Varying a nanobody against a cyclophilin-like fold protein

The nanobody covers a mixed surface on its target, a cyclophilin-like fold protein from Bacillaceae. Strands and loops present aromatic side chains among acidic and basic ones, beside a short helical turn containing a proline. All structures and binding effects described here are computed, and none is measured.

Target sequence: MNLENQYLILSFGDEKLKASLENNATVREFIQYLPVTFTMNDLFNREKFVEVNDLEVERTISSYGKGDISYWTPGRALVIYYKDDDEPIHGLVKLGEILDGTERLENYPGNIEITIDIE

Starting nanobody sequence: EVQLVESGGGVVQPGGSLRLSCAASGFLVRFAYLYWYRQAAGIERELIASITRGGRTLYVDSVKGRFTISRDNSENTMYLQMNSLRAEDTGLYYCAAFPFDRSLPPREYWGQGTLVTVSS

This is the structural model for those sequences.
């Protein structure tokens, strides 16, 4: 599957954010479920987090950055990081990265409905 | 302070069994994601099993049906029961946790590892 002209669109509240896509097996499987509205928890004022179905994993990384959308394999969880942190988290697969506006997630403490679709 | 202390590793023949324990302090295992990684010589660590806060257990294909992850909330301990062991199961086994405890830094915690050797 060729992903070079496709983006994730994240909608929550009055916000609409665009994210790039990585080119890996996890992404190819993940996008087949879209669109989906997730009820995501806020964790640690750093990330939005929700458990999802098991996804195919080729390899994992231990780093993340502000704007990263990742799949965390030990928890089978979709994670949107909206702040940086120096501590590694093992078992991540990067799915994509928010291009602009990541900080707007800080305005929605607690649980939030985020609709993710592909464009 | 958070500690994870593994025990139960050792030498076993193919087809044998071992039970690994991971005693936790500084957080409640009931409110954490708990998981086991293993590392064979010359290979990166690999996730082999996890148990979620809600009790959902997840296994990689190579251990499904042979390994069972569990926890005992009253003893604050996680276990890995390993049956039908094979030579390829040899490695250093690490327990790990990601606690959902607002009093702790948002990070994962690791034990020091316990060695499992499966040899004929």

Numbering runs sequentially along each chain and follows no antibody scheme. Every mutation is in the nanobody, and each mutant is built from and compared with the parent sequence, meaning the best design so far.

The first mutant combines Y35R, F98S and F100K, and predicted binding deteriorates sharply. In the parent, Tyr35 of CDR1 rests against target Trp72 and Pro74. In CDR3, Phe98 meets target Phe44, Trp72 and Ile89, while Phe100 meets target Leu43 and Phe49. The mutant cannot be placed reliably on the target. Polar and charged side chains probably suit this hydrophobic surface poorly, though no single mutation can be blamed.

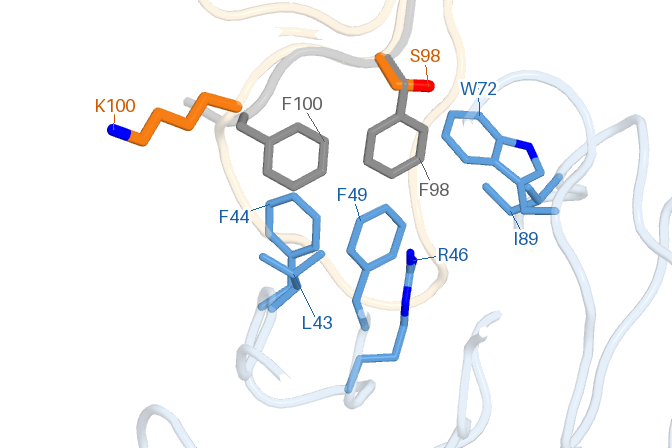
F98S and F100K on the parent's pose near target Phe44, Phe49 and Trp72, with old side chains gray, new ones orange and target residues blue. The close-ups each come from a single predicted structure, whose polar contacts are dashed; only those that persist from model to model count as bonds in the text.

With E108D in CDR3, modelled engagement of the target wanes steeply. The parent's Glu108 lies against target Ile89 and His90, hydrogen bonding to both the backbone and side chain of that histidine. Aspartate keeps the charge but is one methylene shorter, which suggests that reach matters and that an acid alone is not enough.

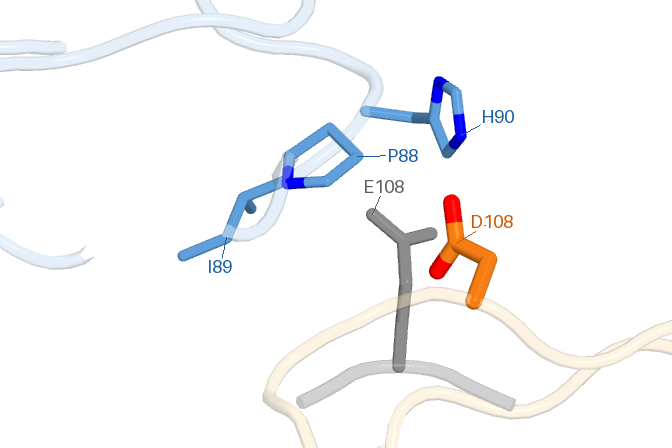
E108D beside target Pro88, Ile89 and His90.

In CDR2, S50T greatly reduces predicted binding. The nanobody's Ser50 sits against target Pro74 in the helical turn and hydrogen bonds to its backbone. Threonine retains the hydroxyl, yet no dependable complex emerges, perhaps because its extra methyl group has no room.

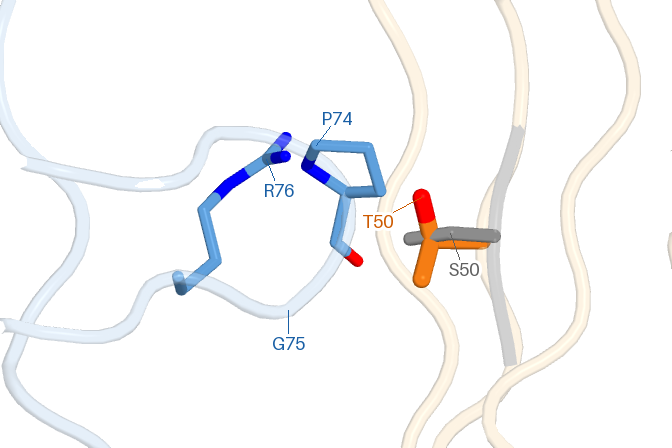
S50T on the parent's pose, with target Pro74, Gly75 and Arg76.

Next comes E108R, and computed binding falls far below that of the parent sequence. The glutamate that hydrogen bonds to target His90 gives way to a longer, positive side chain. Arginine's guanidinium group donates hydrogen bonds where a carboxylate accepts them, so it probably cannot serve the same partners.

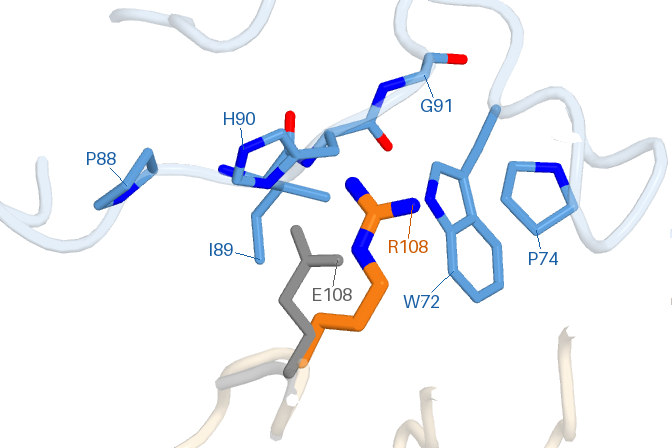
E108R on the parent's pose, near target Trp72, Ile89 and His90.

For the mutant carrying Y33R, Y35F and F100M, expected engagement drops heavily. The parent's Tyr33, in CDR1, contacts target Phe49, Glu51, Trp72 and Gly75 and hydrogen bonds to the glutamate. Arginine could in principle pair with that acid, but it gives up the aromatic ring. The nanobody also loses a hydroxyl at position 35 and a ring at position 100, so the causes cannot be separated.

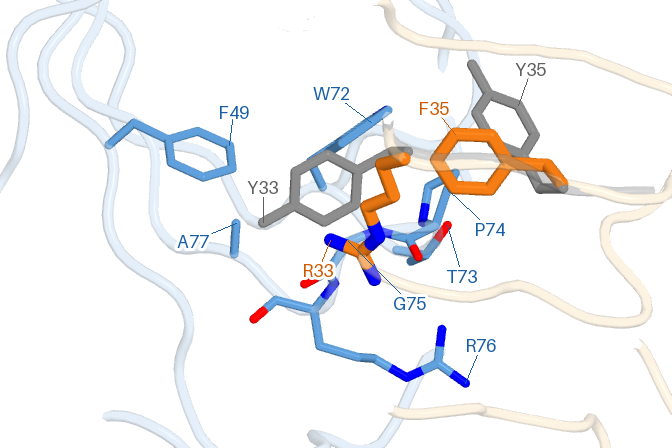
Y33R and Y35F on the parent's pose, facing target Phe49, Trp72 and Pro74.

The S50E mutation cuts predicted binding severely. A long, charged side chain replaces the serine that bonds to the backbone of target Pro74, and the nanobody's placement becomes uncertain. Together with the threonine result, this suggests a tight site suited to a very small hydrogen bond donor.

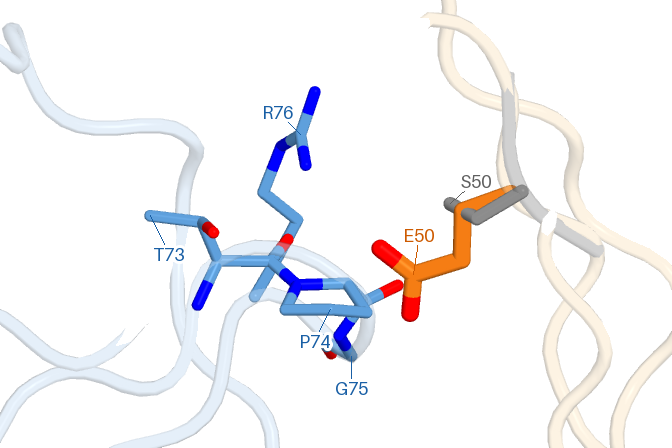
S50E on the parent's pose, beside target Thr73, Pro74, Gly75 and Arg76.

With E108S, modelled binding deteriorates greatly. Serine can form hydrogen bonds, but it is uncharged and probably too short to reach target His90 as the glutamate does. Being polar does not seem sufficient at this position.

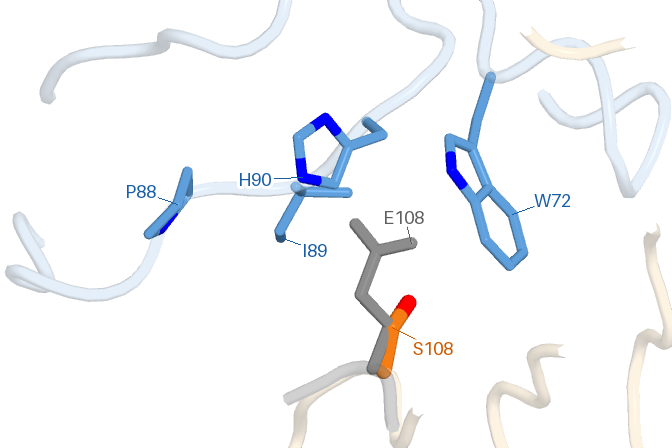
E108S with target Trp72, Pro88, Ile89 and His90.

When F100V, R107N and E108L are made together in CDR3, predicted engagement weakens drastically. The parent's Arg107 forms a salt bridge with target Glu87, which neutral asparagine cannot keep. Leucine offers no side-chain hydrogen bonds to target His90, and valine presents less surface to target Leu43 and Phe49. The earlier single mutants suggest that losing Glu108 could be enough, but this combination does not isolate it.

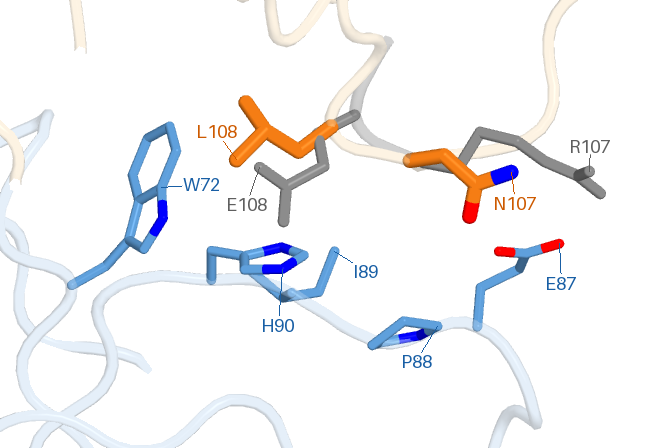
E108L and R107N on the parent's pose, near target Glu87, Ile89 and His90.

In CDR3, P106R strongly boosts predicted binding. Proline lies against target Phe44 and Arg46, with a hydrogen bond from its backbone to the latter. The new arginine still touches both, and it adds salt bridges with target Glu47 and Asp85, a hydrogen bond to target Tyr64 and contact with target Ile89. These gains apparently outweigh the lost backbone bond and the nearby positive charge of target Arg46. In CDR2, Thr52 also gains contact with target Glu51, and Arg56, already paired with that glutamate, adds a salt bridge to target Asp54. This mutant becomes the parent sequence.

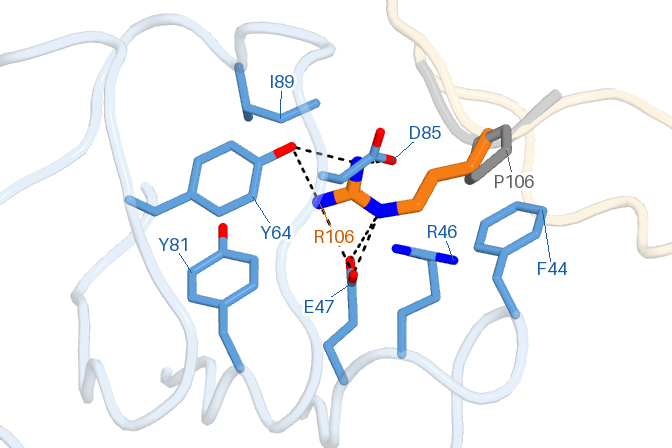
P106R among target Phe44, Arg46, Glu47, Tyr64 and Asp85.

On the new parent, E108R is tried again, and computed binding is far poorer. As before, the carboxylate that bonds to target His90 is gone and no convincing bound arrangement appears. The presence of Arg106 in the nanobody does not make up for it.

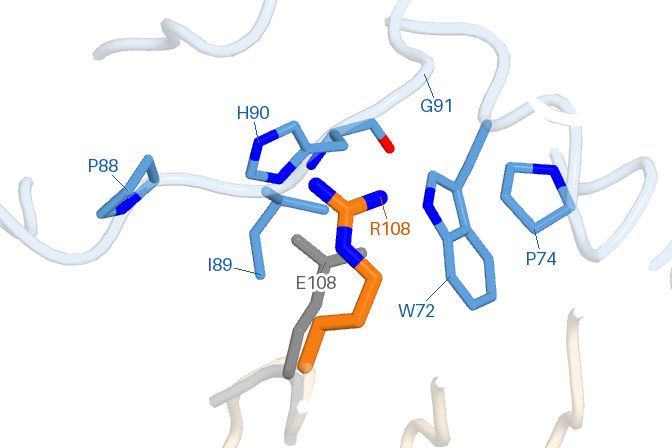
E108R on the parent's pose, with target Pro88, Ile89, His90 and Gly91.

With F98L, F100G and R102P, all in CDR3, modelled engagement wanes. Leucine at position 98 keeps contact with target Trp72 but loses target Phe44 and Ile89. Glycine at position 100 makes no lasting contact, while position 102 only grazes target Phe44 as either arginine or proline. Thinner hydrophobic packing is a likely cause, though glycine and proline may also alter the loop's shape.

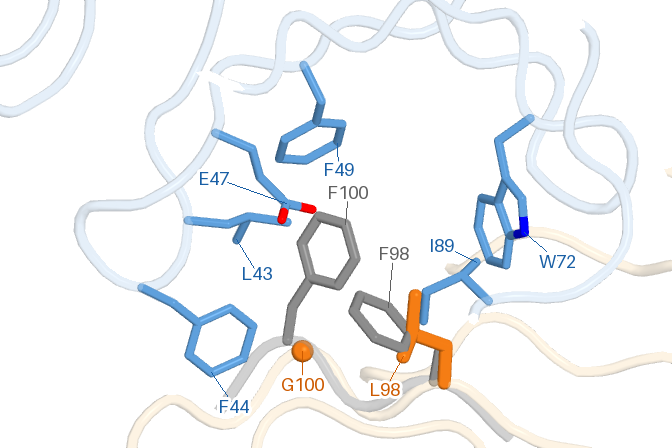
F98L and F100G near target Leu43, Phe44, Phe49, Trp72 and Ile89.

Together, Y35F, T52N and R102L reduce predicted binding by a wide margin. They remove the hydroxyl from the tyrosine beside target Trp72 and Pro74, replace the threonine touching target Glu51, and drop a charge at the fringe of target Phe44. The modelled complex is too uncertain to show which change matters most.

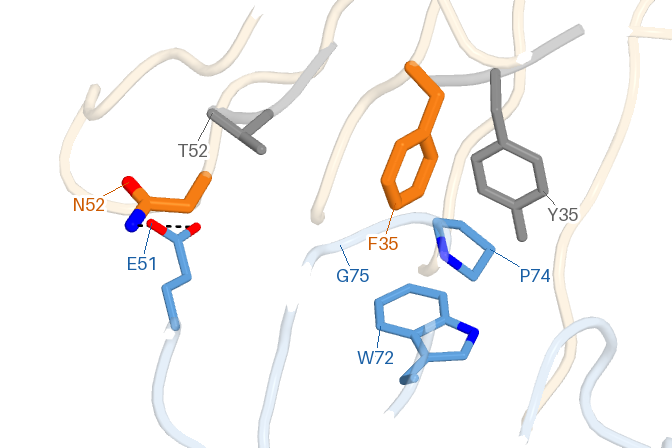
Y35F and T52N with target Glu51, Trp72, Pro74 and Gly75.

Another mutant combines Y35F, L58D and R106K, and expected binding deteriorates severely. The parent's Leu58, in CDR2, leans on target Arg76, and aspartate trades that nonpolar contact for a possible charge pair. Lysine at position 106 stays positive but lacks the broad guanidinium group that links target Glu47, Asp85 and Tyr64. Either change might contribute. Y35F has also appeared in the other heavy losses noted above, though never alone, so a role for its hydroxyl is only a suspicion.

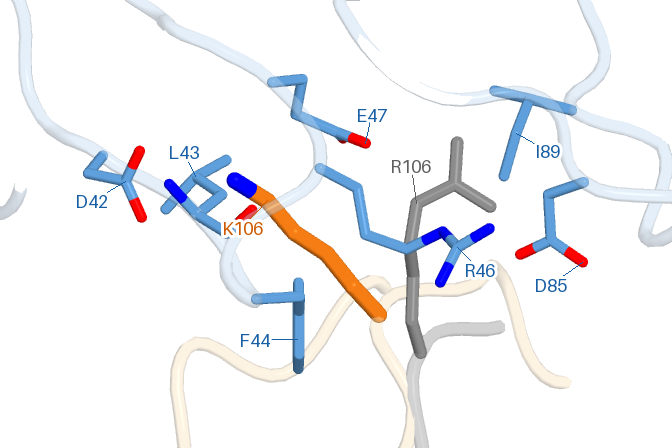
R106K on the parent's pose, near target Phe44, Arg46, Glu47 and Asp85.

With L104I in CDR3, predicted engagement persists essentially unchanged. Leucine and isoleucine both merely brush target Phe44, so exchanging these similar side chains plausibly changes little. The mutation is not carried forward.

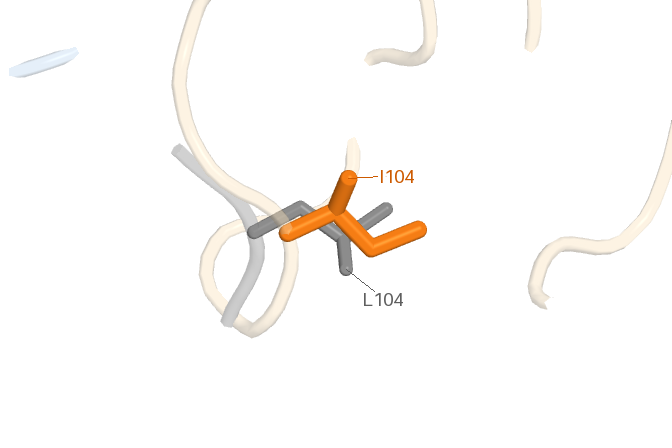
L104I, with no target residue near enough to be drawn.

On its own, F100V improves computed binding. Phenylalanine lies against target Leu43 and Phe49, whereas valine only skims target Leu43 and Phe44, so direct packing does not explain the gain. The nanobody's Arg106 no longer sits close to the like charge of target Arg46, hinting that CDR3 settles differently. The result also suggests that valine was not the problem when combined with R107N and E108L. F100V joins P106R in the parent sequence.

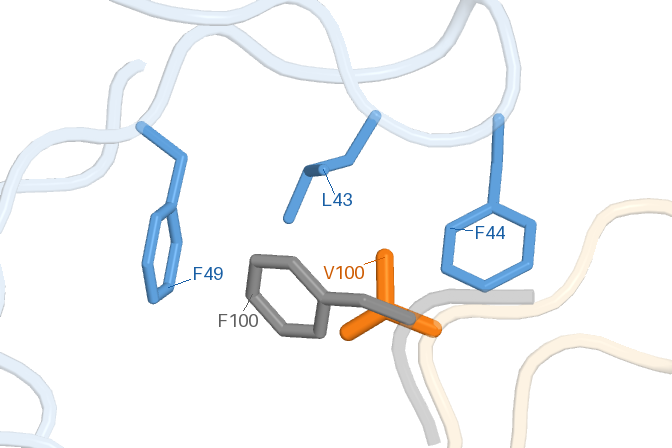
F100V beside target Leu43, Phe44 and Phe49.

With E108T, predicted binding falls far short of the parent's. Threonine, like serine, is short and neutral, and it probably cannot reproduce the glutamate's hydrogen bonds to target His90. Every replacement tried here is consistent with a need for both the carboxylate and its reach.

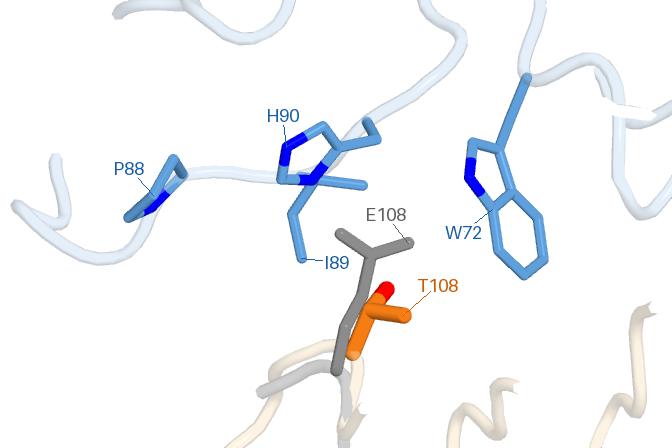
E108T on the parent's pose, with target Trp72, Pro88, Ile89 and His90.

For the mutant carrying R53L, L58Y and L104V, modelled engagement intensifies. In CDR2, Arg53 has no stable contact, while its leucine replacement lightly touches target Glu51. Tyr58 of the nanobody keeps the contact with target Arg76, and its ring may suit the flat, positive guanidinium group better than leucine does. Position 104 still only grazes target Phe44. Elsewhere, the nanobody's Val100 settles against target Leu43, and its Arg106 rests on target Asp85 while again approaching target Arg46. No one mutation can take the credit, and all three are kept.

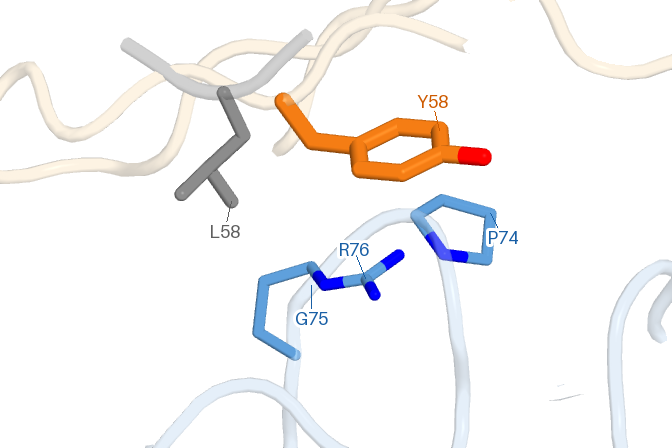
L58Y beside target Pro74, Gly75 and Arg76.

This mutant is the best design overall. It differs from the start by R53L, L58Y, F100V, L104V and P106R, is predicted to bind far better, and has a confidently modelled interface.

Final nanobody sequence: EVQLVESGGGVVQPGGSLRLSCAASGFLVRFAYLYWYRQAAGIERELIASITLGGRTYYVDSVKGRFTISRDNSENTMYLQMNSLRAEDTGLYYCAAFPVDRSVPRREYWGQGTLVTVSS

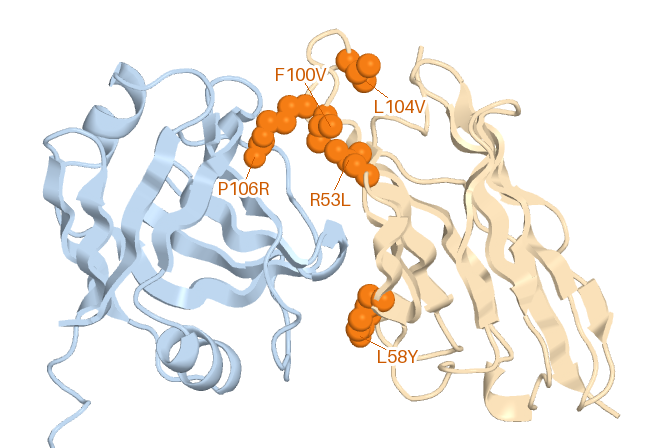
The whole final complex, with the target pale blue, the nanobody pale orange and side chains that differ from the start as orange spheres.

The predictions favor a binder with an aromatic center and precisely placed polar groups around it. The nanobody's Tyr33, Tyr35 and Phe98 gather around target Trp72, though they were changed only in combinations. The clearest preferences, each supported by single mutations, are arginine at position 106 for target Glu47, Asp85 and Tyr64, glutamate at 108 for target His90, and serine at 50 for the backbone of target Pro74. The nanobody's Arg56 pairs with target Glu51 and Asp54, and its Arg107 with target Glu87, while framework Leu47 and Trp110 lie against the target's helical turn and His90, respectively.

At binder position 100, the predictions prefer valine to phenylalanine. Tyrosine fits at 58 beside target Arg76, and position 104 tolerates the aliphatic side chains tried. The changes to avoid, by these predictions, are enlarging Ser50, replacing Glu108 even with aspartate, and removing several aromatic rings at once. Even the mild-looking Y35F and R106K deserve caution, although neither was tested alone.